Reshaping a nanobody against a DUF5615 domain-containing protein

The target, a DUF5615 domain-containing protein: MKFLLDANLSPETADFLRRLFFDAKSLIEMGLGGLDDEEVIRLARKEGRAVITFDLDFGEIFYFSDPRQRGGAIVLRLEDQRVENVNAVLEAFLDRWKSKKNLKTLGRKLIILEQDRFRIIS

The starting nanobody, numbered sequentially along the chain: QVQLVETGGGLVQAGGSLRLSCATSGFIFSINPMGWYRQAPGKERELVASIFTGGSSNYADSVKGRFTISRDNAKNTISLEMNSLKPDDTAVYYCNILGYGGKPSDNWGQGTQVTVSS

Predicted starting complex, target first:
Amino acid sequence: MKFLLDANLSPETADFLRRLFFDAKSLIEMGLGGLDDEEVIRLARKEGRAVITFDLDFGEIFYFSDPRQRGGAIVLRLEDQRVENVNAVLEAFLDRWKSKKNLKTLGRKLIILEQDRFRIIS
Amino acid sequence: QVQLVETGGGLVQAGGSLRLSCATSGFIFSINPMGWYRQAPGKERELVASIFTGGSSNYADSVKGRFTISRDNAKNTISLEMNSLKPDDTAVYYCNILGYGGKPSDNWGQGTQVTVSS
């Protein structure tokens, strides 16, 4: 499973996901924090990466912009946006998703991820 | 405060098997993802397996299909079952907390030596 972390997430979250053996890249680590939404969408699609972002509008644009080639998005809706909390919420979600053997389909879902729950917009 | 005690290492022929164990204390085990690391002579310590708090497991490509990580929340232990061992698996093996803040705990155990002869 491959991820692209939007510029509003810390590069330390990409490091954490890599320790869980996910292929994760951060726009900040890549020096690409200034890309516009269209450029980010093209990069994520080119590399086959699901996007992780705090920005609901961007996540929706990415998911809905090409219905035949839907890209997956995880939109974080958290009051506590400290890296430790973000990483804990992502770990708990990915653990549940992996244990259901649905990890492949994550790359084709829009997920609204909150502190203690998530919603799938398929 | 964090204590990690690795056991189960030894000398084994290539193709053999070993089971490592890690006894933990000084932290809340059940809410932390855990990992097994190894360090060969002259190399940096590398993560080879991790396990989610809910028990899902993850592996480096070099050990996938041969190693199995597991956890026992009742005993506060993690284990690493190693099969089809290769000389390249020779290393000191360590367990640790993965850490949500971007790095593992600073409290490493002594590790357990695994030596795979050809």

Everything said here about structures and binding comes from computational prediction, not measurement.

The first variant, G54L/Y100L/G101R/K103R, is predicted to render the binder far less potent at binding the target. In the starting design, Y100 in the binder's CDR3 loop lies against target F16, E84, N87, A88 and E91, hydrogen-bonding to N87 and E91, while the backbone of G54 in CDR2 bonds to target D95. G101 and K103 only graze the surface. The variant has no reliable placement on the target. Losing the tyrosine's ring and hydroxyl is a plausible cause, though the swaps can't be separated.

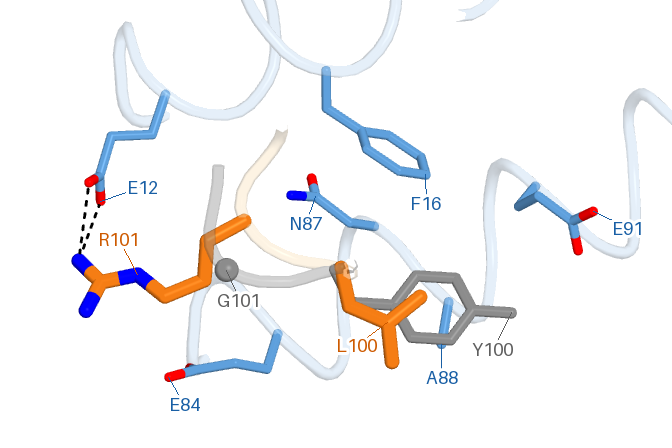
Y100L and G101R near target E12, F16, E84, N87 and E91, with old side chains in gray, new ones in orange and target residues in blue. Only one of the repeated predictions is pictured each time, with dashes for its possible hydrogen bonds; the discussion ignores those that don't recur across predictions.

The thing to know about S50P/F52L/T53I/G102T is that it greatly weakens the predicted interaction. Binder S50 and G102 had hydrogen-bonded to target R19, T53 had bonded to target E91, and F52 had nestled among target L20, F22, E91, L94 and D95. Proline and isoleucine have no hydroxyl to offer, which may be part of why the model can't settle on a complex.

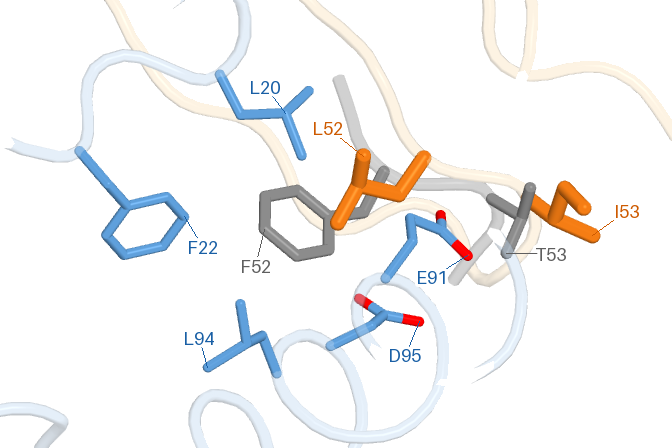
F52L and T53I beside target L20, F22, E91, L94 and D95.

Next is T53S, and the computed verdict is beneficial. Serine keeps both the backbone and side-chain hydrogen bonds to target E91, giving up only threonine's packing against that residue. The hydroxyl seems to be the useful part, and the extra methyl may crowd it. This becomes the working design.

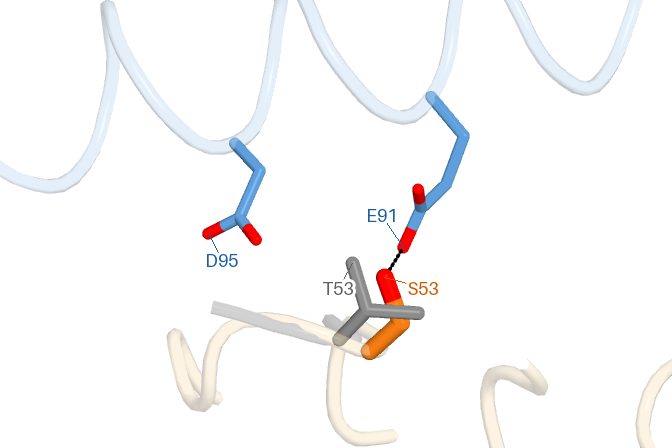
T53S beside target E91 and D95.

Carrying I28T/F52M/N58L/P104Q, the binder is predicted to be stronger than the working design. In CDR2, M52 touches the same target residues as the phenylalanine did. L58 trades asparagine's hydrogen bond to target K98 for packing against it, keeps target L20 and F21, and reaches F22. Binder position 28 stays off the interface, and 104 still just brushes target R19. A flexible methionine and a leucine plausibly suit this greasy patch, though no swap is tested alone. All four carry forward.

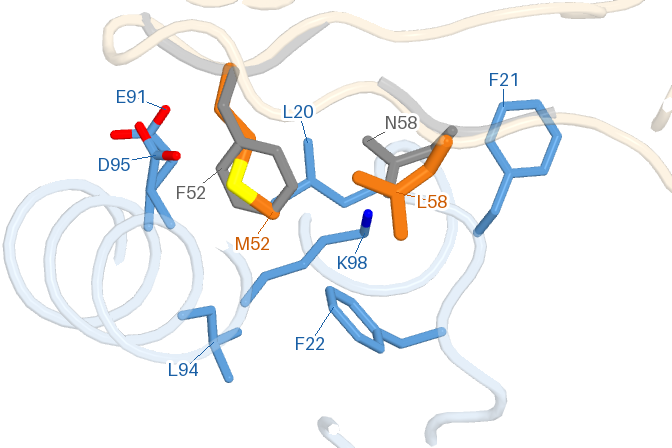
F52M and N58L among target L20, F21, F22, L94 and K98.

Between the working design and the S56R variant, the better predicted binder is the working design, by a wide margin. S56 in CDR2 sits against target D95 and hydrogen-bonds to both its side chain and its backbone. Arginine keeps only the bond to the target's backbone, and binder L58 loses touch with target K98. A positive charge beside an aspartate sounds attractive, but the long side chain probably can't reproduce serine's close fit.

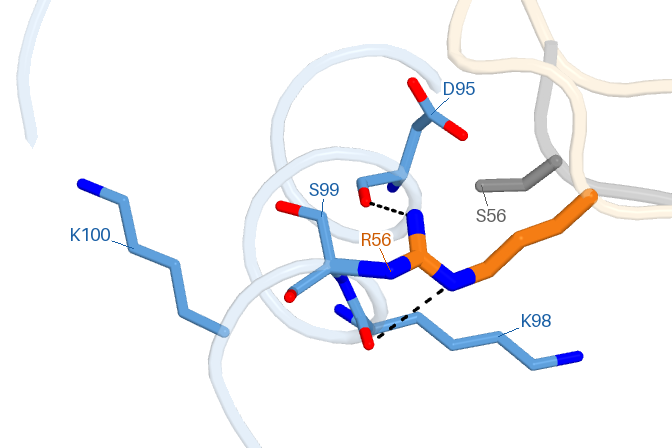
S56R near target D95, K98, S99 and K100.

G54R/L58V/L98F/Y100N is expected to leave the binder much less potent. No dependable pose emerges. The swaps put bulk on the glycine that bonds to target D95, shorten the leucine covering target L20, F21 and F22, enlarge a CDR3 residue that skims target R19 and L20, and remove the Y100 ring. Any of these could be responsible.

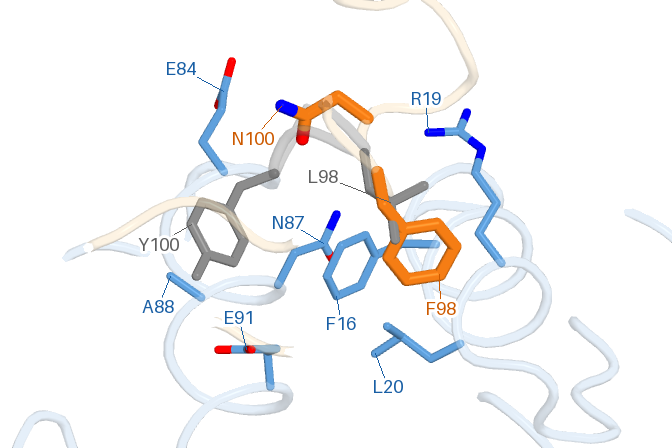
Y100N and L98F laid onto the working design's pose, near target F16, R19, L20, N87 and E91.

What matters about Y100R is that it sharply weakens the modelled interaction. This swap alone leaves the binder without a convincing position on the target. Arginine might seem a match for target E84 and E91, but the tyrosine also covered target F16 and A88. A flat ring with a polar tip apparently serves this mixed surface better than a charge does.

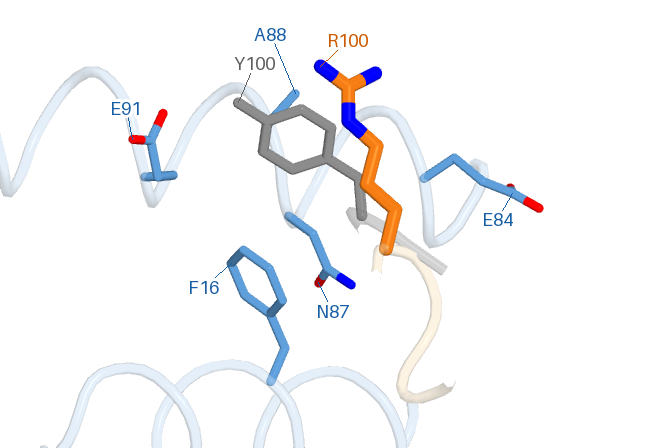
Y100R near target F16, E84, N87, A88 and E91.

For S50L, the prediction comes back detrimental. Leucine still touches target L20 and F21, but it can't make serine's hydrogen bond to the backbone of target R19. Binder L98 picks up target L20, while binder P33, L47 and M52 lose their contacts with target F16, R19 and L20, respectively. Even beside hydrophobic residues, a small polar side chain seems to fit better here.

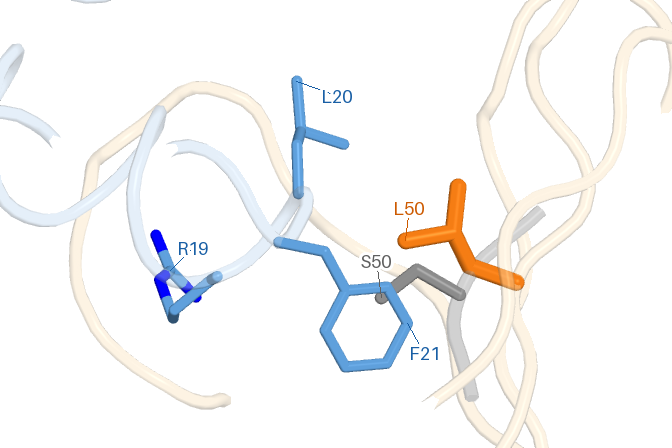
S50L beside target R19, L20 and F21.

With N32S, the binder is predicted to be about as strong as the working design. Neither residue at this CDR1 position makes steady contact with the target. A backbone hydrogen bond appears between binder G99 and target R19, to no evident benefit, and the swap is set aside.

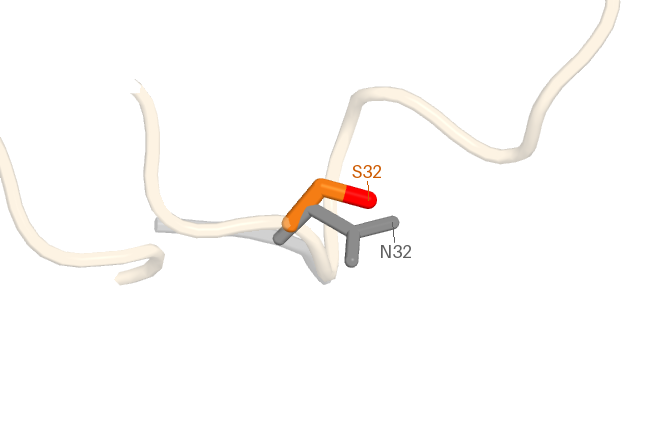
N32S, with no target residue close enough to be drawn.

Of the working design and the S105L variant, neither is the clearly better binder in the model. This CDR3 position has no steady target contact before or after, and binder S56 merely loses its packing against target D95. The working design stays as it is.

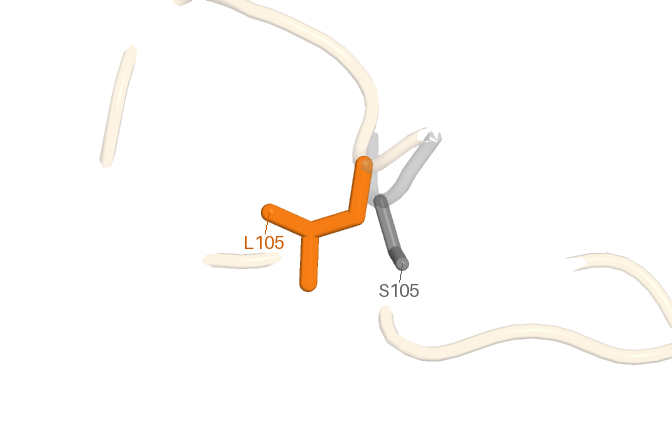
S105L, with no target residue near enough to show.

S50R/S56N/Y100W/G101H makes the binder far less potent by prediction. The model can't place it with confidence. The serines that bonded to target R19 and D95 both grow, as do the tyrosine lying on target F16 and the glycine near target E84 and N87. Crowding is a reasonable guess, but tryptophan can't be judged separately in this company.

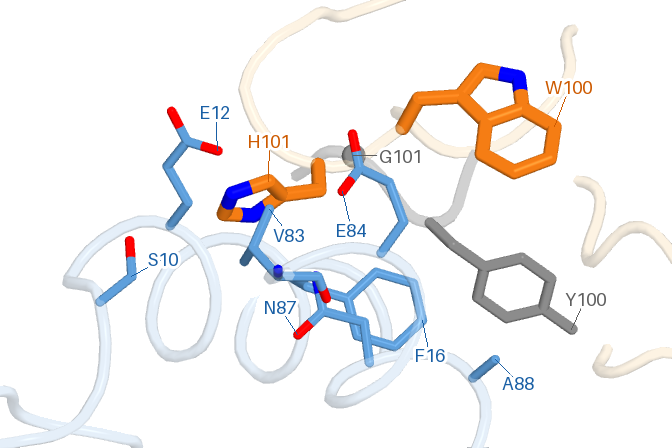
Y100W and G101H laid onto the working design's pose, near target E12, F16, E84 and N87.

The main point about S53F is that it severely weakens the computed interaction. Serine's hydrogen bonds to target E91 give way to no reliable complex at all. Phenylalanine has no hydroxyl and brings a large ring to an acidic stretch of helix. Since serine also beats threonine, this position appears to want something small and polar.

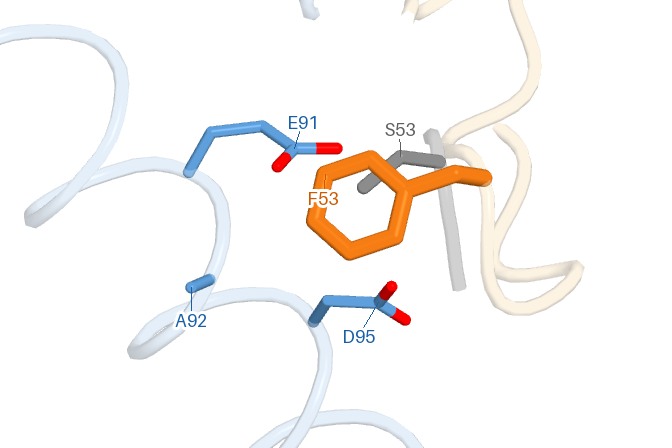
S53F laid onto the working design's pose, beside target E91, A92 and D95.

On S50F/L98R/G101S/G102M, the predicted verdict is strongly detrimental, again with no trustworthy pose. F50 lacks the hydroxyl that bonded to the backbone of target R19, and binder R98 would bring a positive charge close to that same arginine. The CDR3 glycines, which only skimmed the target, may also have given the loop needed flexibility. The blame can't be divided among them.

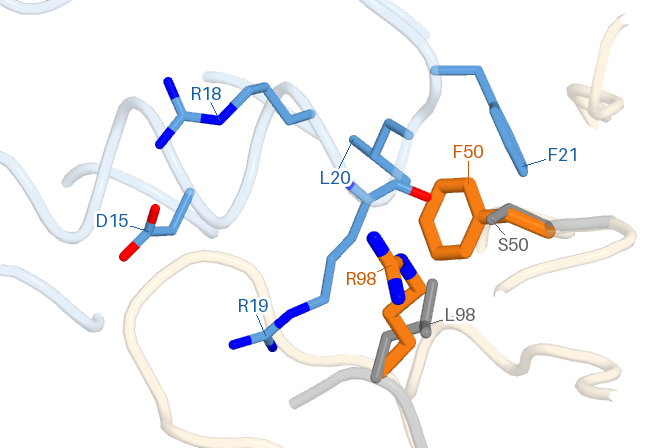
S50F and L98R laid onto the working design's pose, near target D15, R19, L20 and F21.

Bearing S50Y/G54E/S56T/L98T, the binder is expected to be far weaker than the working design. Its position on the target becomes uncertain. Tyrosine is much larger than the serine that tucked against target L20 and F21, and E54 puts an acid where the glycine bonded to target D95. Either could outweigh the milder changes at binder positions 56 and 98.

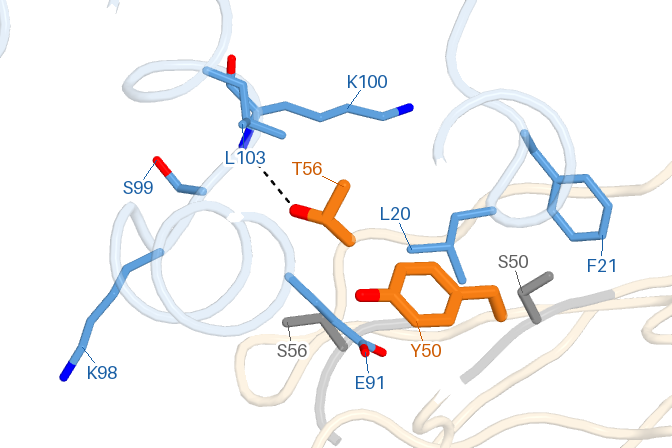
S50Y and S56T near target L20, F21, E91 and K98.

Set the M52F/S53T/L58N/Q104P variant against the working design, and the better predicted binder is the working design. These swaps restore the starting residues. F52 covers the same patch as methionine, T53 packs against target E91 again, and P104 drifts away from target R19. N58 regains its hydrogen bond to target K98 but lets go of F22, and binder S50 loses target L20. The result supports the earlier swaps as a group and hints that the hydrophobic coverage is worth more than that bond.

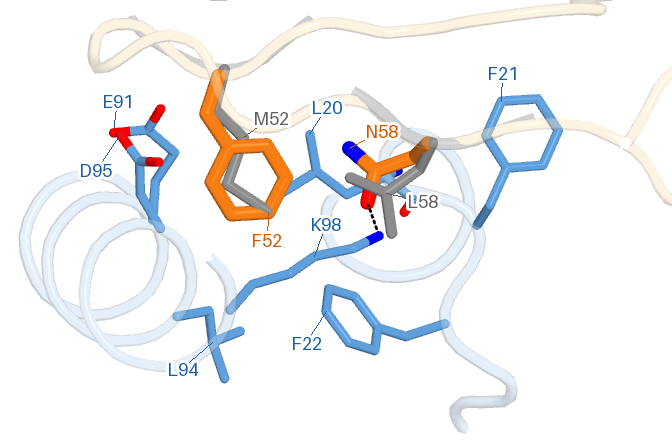
M52F and L58N among target L20, F21, F22, L94 and K98.

I31T/N32S/G99T/S105L is predicted to render the binder more potent. In CDR3, G99 had hardly reached target F16, whereas T99 rests against it and hydrogen-bonds to target N87, a natural job for a side chain with both a methyl and a hydroxyl. Binder L98 now packs against target F16 and R19, though L58 loses target L20 and F22. The other swapped positions make no steady contact, and N32S and S105L did little alone, so G99T is the likeliest contributor, although it is not isolated. All four join the working design.

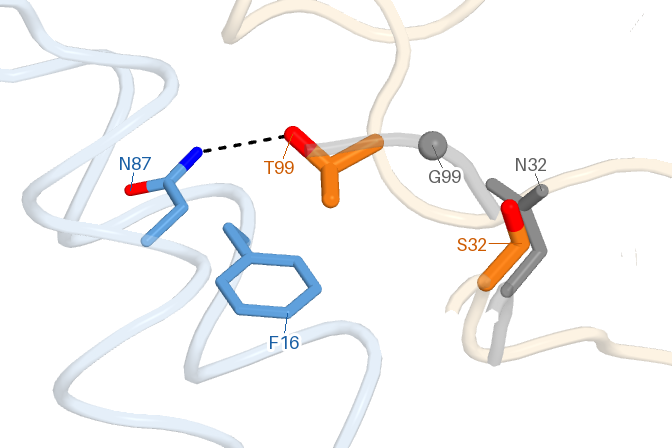
G99T and N32S, with target F16 and N87.

The thing to note about P33I/G55S/S56L/G101L is that it greatly weakens the predicted interaction. I33 in CDR1 adds target L20 to proline's contacts, L101 reaches target V83 and E84, and S55 stays marginal. L56 packs against target D95, K98 and L103, but bonds to D95 only through its own backbone. Meanwhile, binder S50 loses its hydrogen bond to target R19. The new hydrophobic contacts apparently don't make up for the lost polar ones.

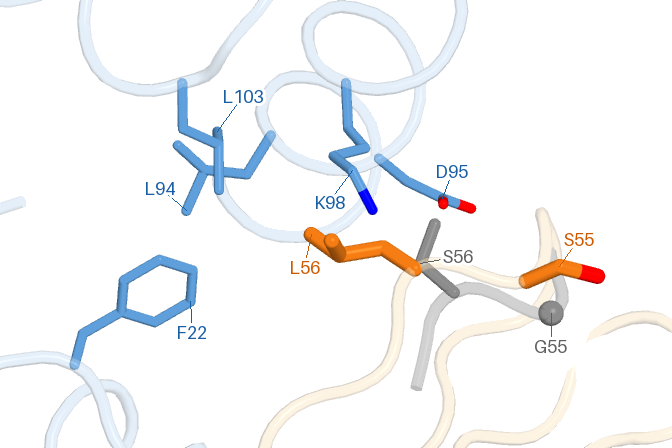
S56L and G55S near target F22, L94, D95, K98 and L103.

For S56T/Y59R/L98Y/G101L, the computed verdict is heavily detrimental. T56 still hydrogen-bonds to target D95, R59 grazes target F21 as the tyrosine did, and L101 settles against target E84. Y98 keeps leucine's packing on target F16 and R19 but loses the backbone hydrogen bond to R19. That loss may matter, but the contacts don't explain so large a drop.

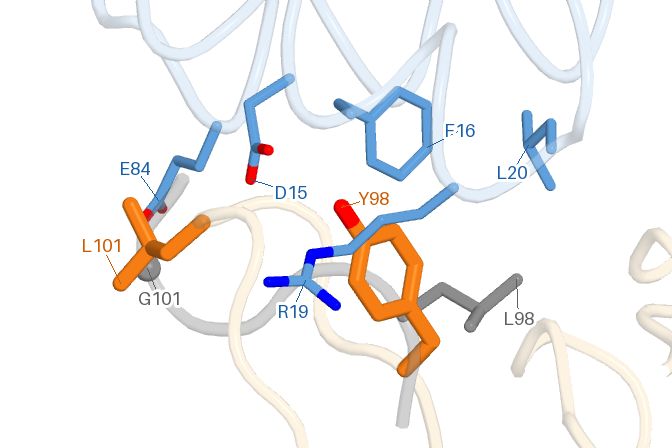
L98Y and G101L near target D15, F16, R19, L20 and E84.

The best design overall carries I28T/I31T/N32S/F52M/T53S/N58L/G99T/P104Q/S105L. It has a confidently modelled interface and is predicted to bind far better than the starting nanobody.

Its sequence: QVQLVETGGGLVQAGGSLRLSCATSGFTFSTSPMGWYRQAPGKERELVASIMSGGSSLYADSVKGRFTISRDNAKNTISLEMNSLKPDDTAVYYCNILTYGGKQLDNWGQGTQVTVSS

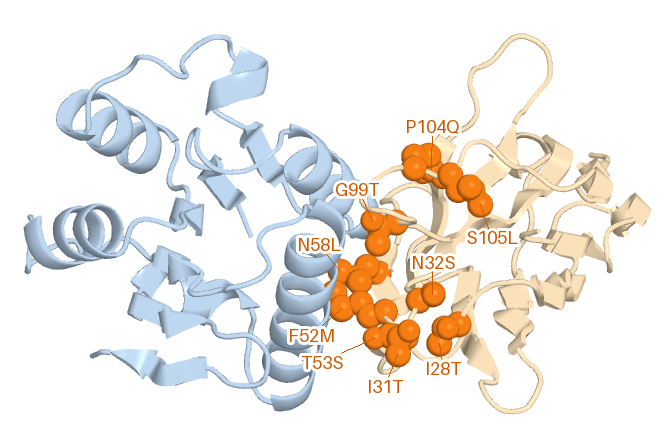
The final complex, with the target in pale blue, the binder in pale orange and the side chains that differ from the start as orange spheres.

Against this target, the predictions favor hydrophobic side chains over the patch formed by target L20, F21, F22 and L94. Binder M52 and L58 supply them, with framework residues L47 and A60 also meeting target F21. Around that patch they favor small residues that hydrogen-bond: binder S50 to the backbone of target R19, S53 to target E91, and G54 and S56 to target D95.

Around target F16, R19 and N87, the favored design mixes packing with hydrogen bonds. Binder P33, L98 and T99 cover target F16, T99 and the G102 backbone bond to target N87, and Q104 and the L98 backbone bond to target R19. Tyrosine remains the safest choice at binder position 100, since every variant replacing it fares far worse, although it makes no steady contact in the final model.

The predictions disfavor bulk at binder positions 50, 53 and 56, and arginine at 56 or 100 despite the acids nearby. Variants replacing binder G54, G101 or G102 also do poorly, though always alongside other swaps. Above all, avoid trading a short, close hydrogen bond for a bigger side chain that merely touches more of the target.